# Designing a nanobody against a DUF4160 domain-containing protein

The target is a DUF4160 domain-containing protein from Pseudomonadota, or possibly one domain of it.

Target sequence: MVIVYREYGLSVAIFLNDHEPPHVHVFGDRHAKIGLAGADGRPYLISHYKMKRNDVRRAIAIVNEHQIFLLAKWRDFHG

Starting nanobody, numbered sequentially along the chain: QVQLAESGGGLVQAGGSLRLSCAASGRLDDDYYMGWFRQAPGKERDFVAGIYLPDGSTYYADSVKGRFTITRDNYKNTLYLQMDSLKPEDTAVYYCKGERVPGIFRDSFTVWGQGTLVTVSS

Predicted complex (target, then binder):
Amino acid sequence: MVIVYREYGLSVAIFLNDHEPPHVHVFGDRHAKIGLAGADGRPYLISHYKMKRNDVRRAIAIVNEHQIFLLAKWRDFHG
Amino acid sequence: QVQLAESGGGLVQAGGSLRLSCAASGRLDDDYYMGWFRQAPGKERDFVAGIYLPDGSTYYADSVKGRFTITRDNYKNTLYLQMDSLKPEDTAVYYCKGERVPGIFRDSFTVWGQGTLVTVSS
């Protein structure tokens, strides 16, 4: 995996051998998987493992704030 | 610090075209991502299109792919969104956004314009 962004104790990572749809993994004390752009163009929660509600909200907010950057990084790694 | 100002919104018939402009005040470094977002009444702000300024790579939401084109003019420091084959569901306030790529130092930030209204009538 490649960590592409960090903020407020959360790390945003892209896994090099992942598949469509475009998504990132957010690590804090726990882990969440977030789709970068749904059918309506918004980030969406795919799954999480025991992540606190506030950390899930913060993870989605981070992805939304840096959405263009994260989409570009996904394409850099997965073509 | 960069400031963004959108223009070019208005009323247009379905099937028509509009071109939005986003003028940037200040230098757009080679580490900027720029894009267009839109917000329909009562909804959240959704991604429309983006561009990585150094290499010109472009990204589109599925709902606009093939109809919208994002471009830039480096001499005018301006980002454009050409919107063709417009539909009533494209009605929204359109916002220009800049995102600075994180560097060696922690200098990431985002900037938004004030928005421009696009209304597509049936």

All structures and binding outcomes here are computed predictions, not measurements.

## Step 1: Y59V

The substitution Y59V, in CDR2, gives a binder predicted to be on par with the starting design. A large aromatic side chain becomes a small branched one, but neither version has a reliable placement on the target, so there are no contacts to compare. The starting design remains our reference, the best design so far, on which each new substitution is made.

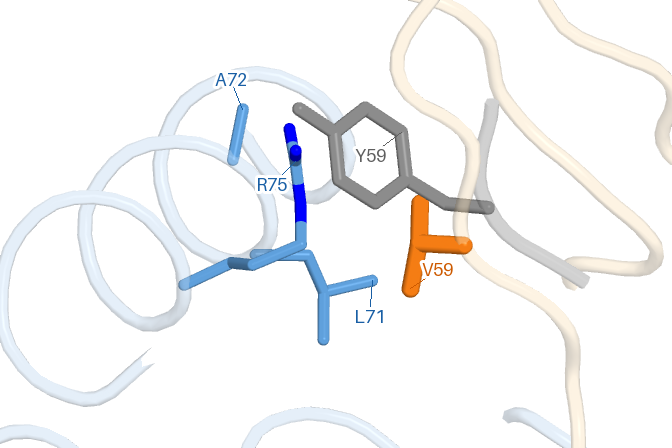
Y59V, with the old side chain in gray, the new one in orange, and target residues Leu71, Ala72 and Arg75 in blue. The close-ups each come from a single predicted structure, whose polar contacts are dashed; a bond that most other predictions lack is treated as absent in the text.

## Step 2: G35T and T110R

With G35T and T110R applied, predicted binding to the target is reduced. CDR1 gains a branched side chain where it had none, and CDR3 gains a long, positive one. The binding mode is uncertain both before and after, so contacts cannot explain the decline. We keep neither substitution.

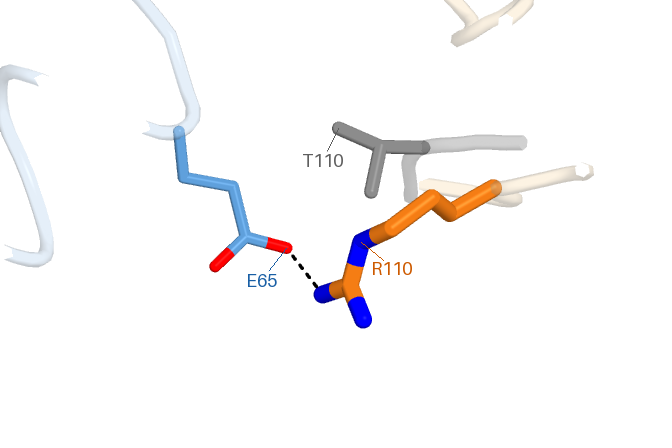
T110R with target residue Glu65.

## Step 3: D31N and P102S

Once D31N and P102S are in the sequence, affinity is expected to be higher. The nanobody now adopts a well-defined position on the target, although neither its Asn31 in CDR1 nor its Ser102 in CDR3 makes a consistent contact.

The benefit may be indirect: removing a negative charge or releasing proline's backbone constraint could help the loops settle. We cannot separate the two effects, and both substitutions enter the new reference.

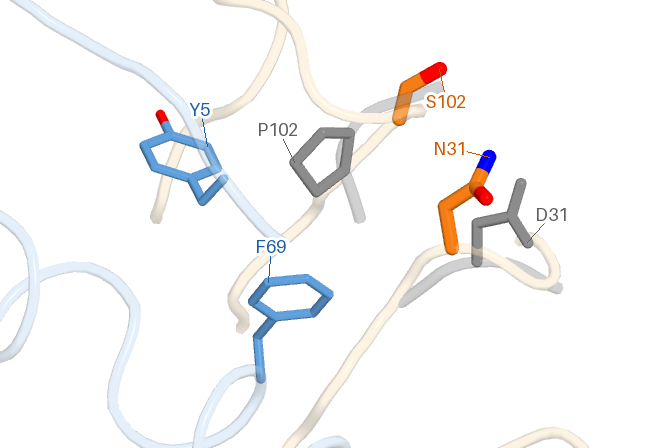
P102S and D31N with target residues Tyr5 and Phe69.

## Step 4: G35V and Y59N

The binder carrying G35V and Y59N falls far short of the reference in predicted binding. In the reference, binder Gly35 grazes target Ile68, while binder Tyr59 lies against target Leu71, Ala72 and Arg75. The variant has no dependable placement.

Valine may crowd a tight space, and asparagine cannot supply the broad surface of a ring; either could be responsible, and both are discarded. Notice that the neutral Y59V result came before there was a defined interface to disturb.

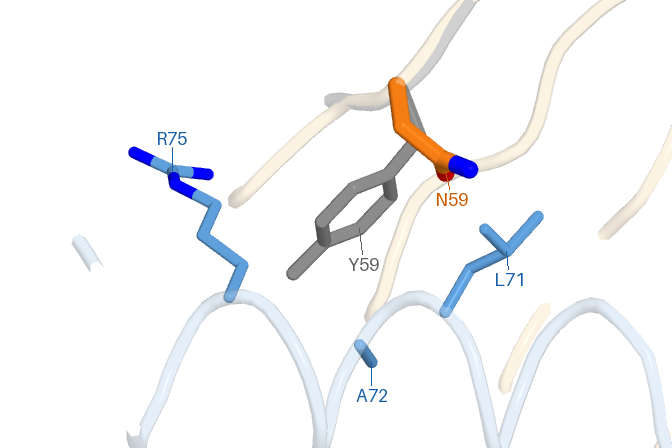
Y59N laid onto the earlier design's pose, with target Leu71, Ala72 and Arg75.

## Step 5: S57V and E99V

If we introduce S57V and E99V, the prediction is much looser binding. Before the change, Ser57 in CDR2 hydrogen-bonds to target Arg75. Glu99 in CDR3 rests against target His66 and Ile68 and hydrogen-bonds to the backbone of target Gln67, Ile68 and Phe69.

Afterward, the complex is no longer well defined. Valine's side chain cannot form hydrogen bonds, which plausibly accounts for the loss, though we cannot divide the blame between the positions. The reference stands.

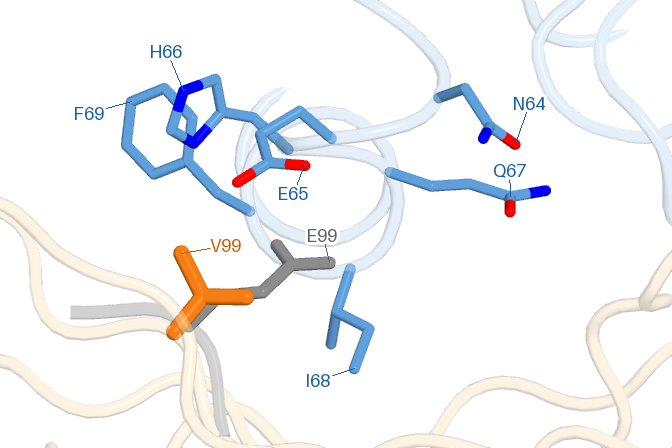
E99V laid onto the earlier design's pose, with target Asn64 through Phe69.

## Step 6: R106N

R106N is predicted to leave the binder holding the target about as tightly as before. Arg106 in CDR3 only brushes target Arg6, Glu7 and Tyr8, and the shorter, neutral asparagine makes no lasting contact. The arginine's charge therefore seems to contribute little, even with a target glutamate nearby. The reference keeps Arg106.

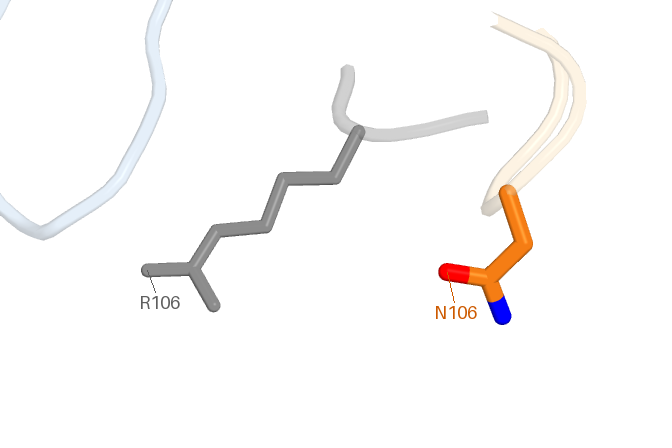
R106N, with the old binder laid onto the new pose and no target residue close enough to draw.

## Step 7: K97N and R106Y

The pair K97N and R106Y gives a binder predicted to be far looser than the reference. Lys97 in CDR3 originally hydrogen-bonds to the backbone of target Asn64 and Glu65, whereas binder Arg106 is peripheral. The variant cannot be placed with confidence.

Asparagine may be too short to reach the backbone carbonyls available to lysine. However, tolerance of asparagine at binder position 106 does not establish room for a bulky tyrosine, so both substitutions remain suspects. Neither is carried forward.

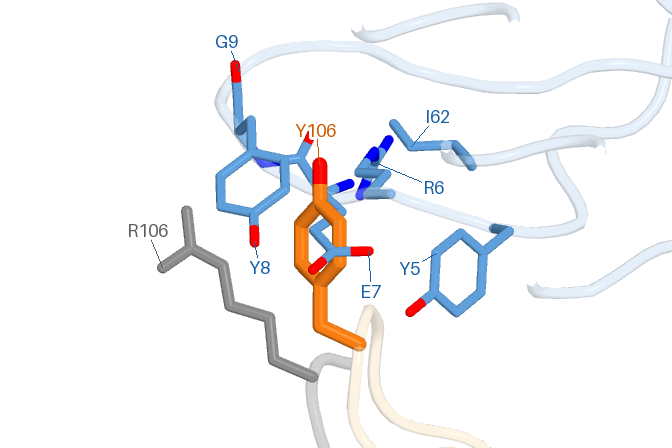
R106Y laid onto the earlier design's pose, with target Tyr5 through Gly9 and Ile62.

## Step 8: Y33K

With Y33K applied, modelled binding is sharply reduced. Tyr33 in CDR1 covers a nonpolar patch formed by target Ile68, Phe69 and Ala72; with lysine there, the nanobody loses its defined binding mode. A flexible, charged chain is probably a poor replacement for a flat ring on this surface, since burying a charge without a partner is costly. We retain the tyrosine.

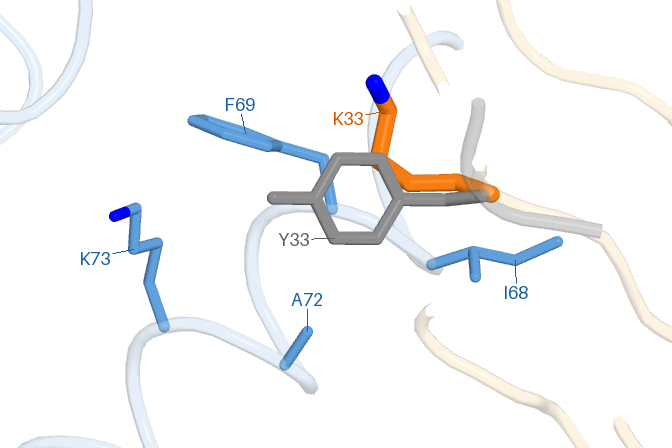
Y33K with target Ile68, Phe69, Ala72 and Lys73.

## Step 9: E99Q

Once E99Q is in the sequence, computed affinity is far lower. The reference's hydrogen bonds from binder Glu99 to the backbone of target Gln67, Ile68 and Phe69 give way to a complex with no reliable arrangement.

Glutamine is nearly the same size as glutamate, so this result points to chemistry. A charged carboxylate accepts hydrogen bonds through both oxygens, which suits a run of backbone NH groups. The amide loses the charge and replaces one acceptor with a donor. The glutamate stays.

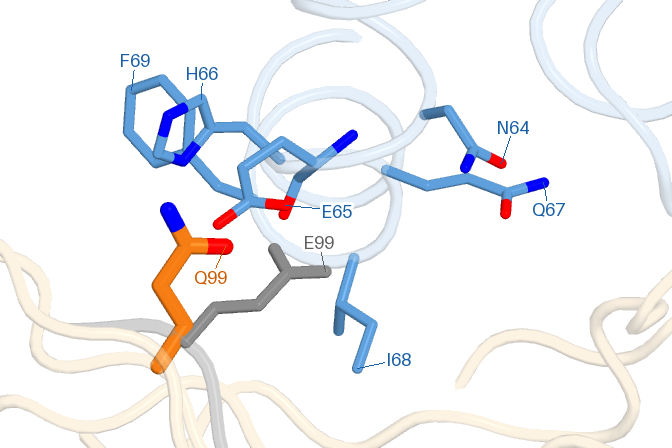
E99Q laid onto the earlier design's pose, with target Asn64 through Phe69.

## Step 10: Y52K

The binder carrying Y52K far outperforms the reference in predicted binding. Tyr52 in CDR2 has no persistent partner, but Lys52 forms a salt bridge with target Asp76. Elsewhere, binder Glu99 gains packing against target Gln67 and binder Phe105 against target Val4 and Tyr5, while binder Tyr59 loses its packing against target Leu71.

The new charge pair likely drives the gain, perhaps helped by these adjustments. Compare Y33K: the same exchange meets nonpolar residues there and a carboxylate here. Y52K joins the reference.

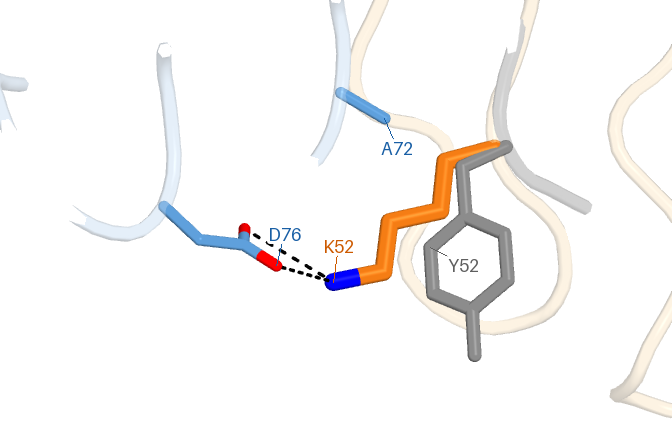
Y52K with target Ala72 and Asp76.

## Step 11: Y33F and I51V

If we introduce Y33F and I51V, we see looser binding in the model. Binder Phe33 still covers target Ile68, Phe69 and Ala72, and Val51 in CDR2 skims target Ile68 as isoleucine does. Binder Glu99, however, loses its packing against target Gln67.

The contacts at the substituted positions do not explain the decline. The missing hydroxyl or the smaller side chain at binder position 51 might subtly alter loop support. The reference is unchanged.

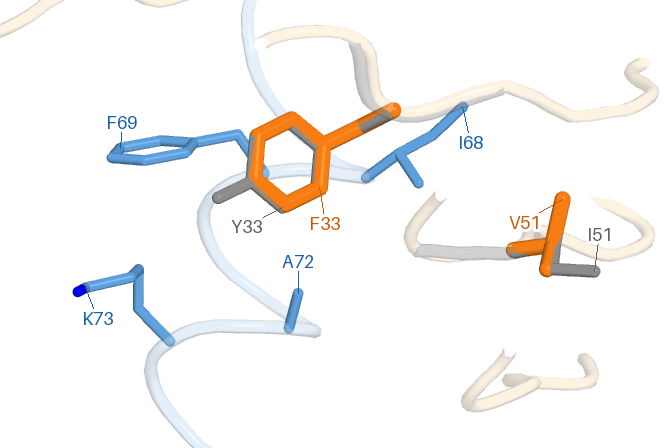
Y33F and I51V with target Ile68, Phe69, Ala72 and Lys73.

## Step 12: M34F and F105N

M34F and F105N are expected to leave the binder holding the target less tightly. Position 34 in CDR1 has only a glancing contact with target Ile68 either way. In CDR3, Phe105 lies along the target strand at Val4, Tyr5 and Arg6, whereas Asn105 just reaches Tyr5.

Binder Thr58 gains a backbone hydrogen bond to target Arg75, and binder Tyr59 and Lys97 gain packing against target Leu71 and Ile68, respectively. Binder Glu99 loses packing against target Gln67. The lost aromatic surface may outweigh these gains, although M34F could also contribute. We keep neither.

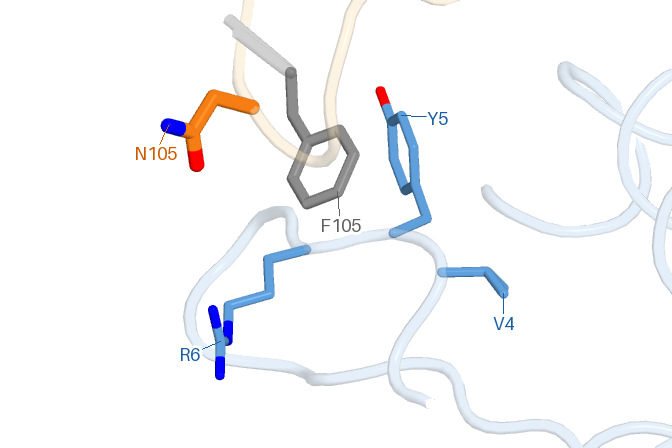
F105N with target Val4, Tyr5 and Arg6.

## Step 13: D30S and P54G

The pair D30S and P54G gives a binder predicted to be tighter than the reference. Neither position 30 in CDR1 nor position 54 in CDR2 consistently touches the target, before or after, and binder Glu99 loses its packing against target Gln67.

Contacts therefore do not explain the improvement. As in step 3, an aspartate and a proline disappear together, possibly changing overall charge or loop shape favorably. This variant becomes the reference.

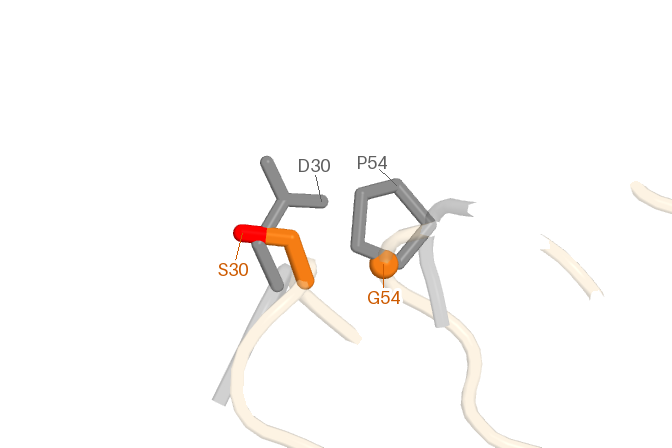
D30S and P54G, with no target residue close enough to draw.

## Step 14: Y33V

With Y33V applied, predicted binding is greatly reduced. Binder Val33 keeps contact with target Ile68 and Phe69 but no longer packs against Ala72. Hydrogen bonds from binder Lys97 and Glu99 to the backbone of target Asn64 and Gln67, respectively, also disappear.

Binder Ser108 gains a hydrogen bond to target Tyr5, and binder Asp46 no longer sits close to the like charge of target Asp40, but these changes apparently cannot compensate. Nonpolar character alone seems insufficient without the ring's reach. The reference retains Tyr33.

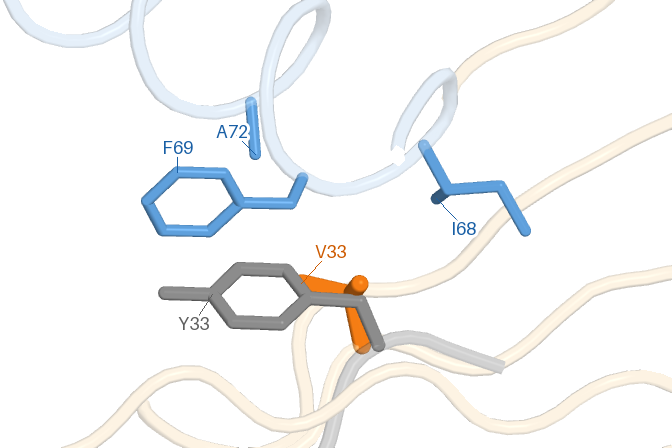
Y33V with target Ile68, Phe69 and Ala72.

## Step 15: Y33Q and G50L

Once Y33Q and G50L are in the sequence, affinity is predicted to be much lower. Glutamine replaces the ring covering target Ile68, Phe69 and Ala72, while leucine adds bulk where Gly50 in CDR2 lightly touches target Ile68. No well-defined complex remains.

Losing the ring fits the earlier lysine and valine results, but crowding by leucine is also plausible. Both substitutions are dropped.

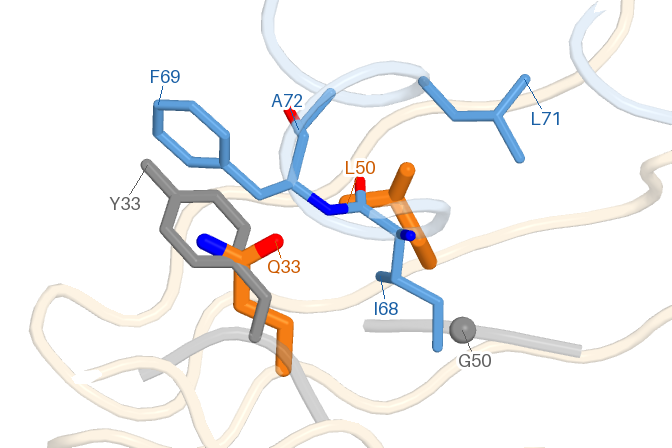
Y33Q and G50L with target Ile68, Phe69, Leu71 and Ala72.

## Step 16: I51T

The binder carrying I51T roughly matches the reference in predicted binding. Both isoleucine and threonine at this CDR2 position make only marginal contact with target Ile68, which may explain why a smaller, more polar residue is tolerated. This also hints that Y33F contributes to the decline in step 11, without proving it. The reference keeps Ile51.

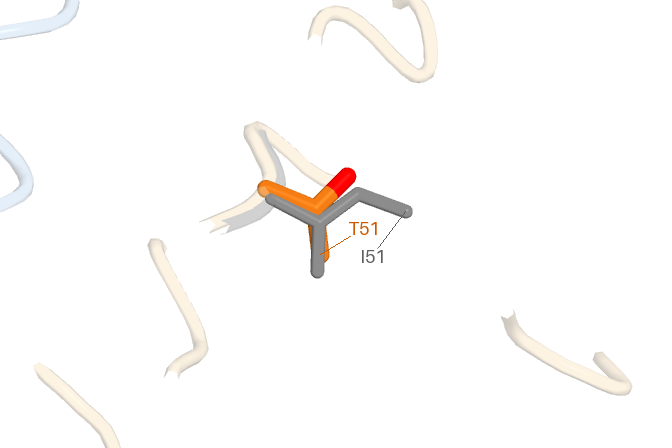
I51T, with no target residue near enough to be drawn.

## Step 17: G35N and E99S

If we introduce G35N and E99S, the computed result is far looser binding. In the reference, binder Gly35 grazes target Ile68 and binder Glu99 engages the target backbone from Gln67 to Phe69. The variant has no trustworthy placement.

Serine lacks glutamate's reach and charge, and asparagine may not fit where glycine does. Either could explain the loss, and the reference stands.

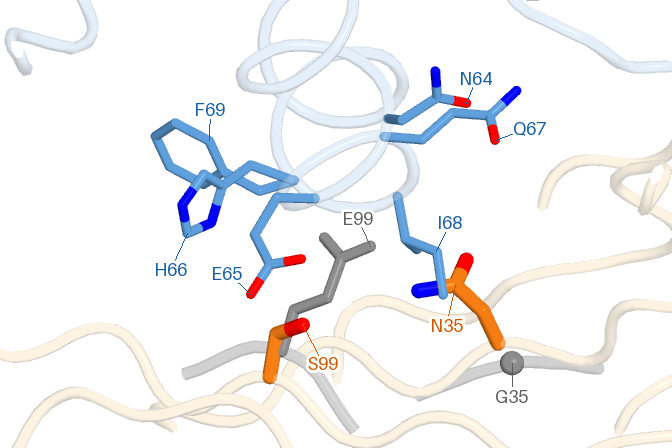
E99S and G35N laid onto the earlier design's pose, with target Asn64 through Phe69.

## The resulting design

The best design is the reference from step 13, carrying D30S, D31N, Y52K, P54G and P102S. It has a confidently modelled interface and is predicted to bind far better than the start.

Final sequence: QVQLAESGGGLVQAGGSLRLSCAASGRLDSNYYMGWFRQAPGKERDFVAGIKLGDGSTYYADSVKGRFTITRDNYKNTLYLQMDSLKPEDTAVYYCKGERVSGIFRDSFTVWGQGTLVTVSS

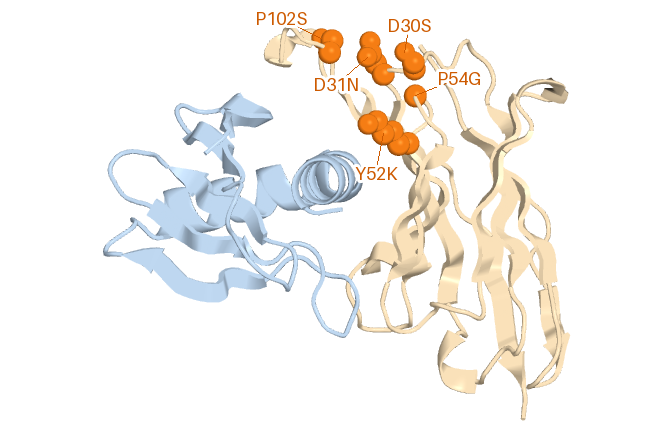
The whole final complex, with the target pale blue, the binder pale orange and side chains that differ from the start as orange spheres.

## What this target wants from a binder

The predictions favor a binder that covers the helical surface around target Ile68, Phe69 and Ala72 and satisfies nearby polar groups. Single substitutions give the clearest evidence for three binder residues: Tyr33 for broad aromatic packing, Glu99 for a carboxylate against the target backbone, and Lys52 for a positive charge opposite target Asp76.

Paired substitutions suggest, less firmly, keeping binder Tyr59 against target Ala72 and Arg75, binder Lys97 at the backbone of target Asn64 and Glu65, and binder Phe105 along the target strand. The framework also participates, though it is untested: binder Phe37 and Phe47 meet target Ile68, and binder Asp46 pairs with target Arg42.

The predictions disfavor removing the ring at binder position 33 or neutralizing position 99. Every variant enlarging binder Gly35 or Gly50 also fares worse, always alongside another substitution, so keeping them small is prudent. Away from direct contact, the predictions favor the paired replacements of aspartate and proline in the binder's loops.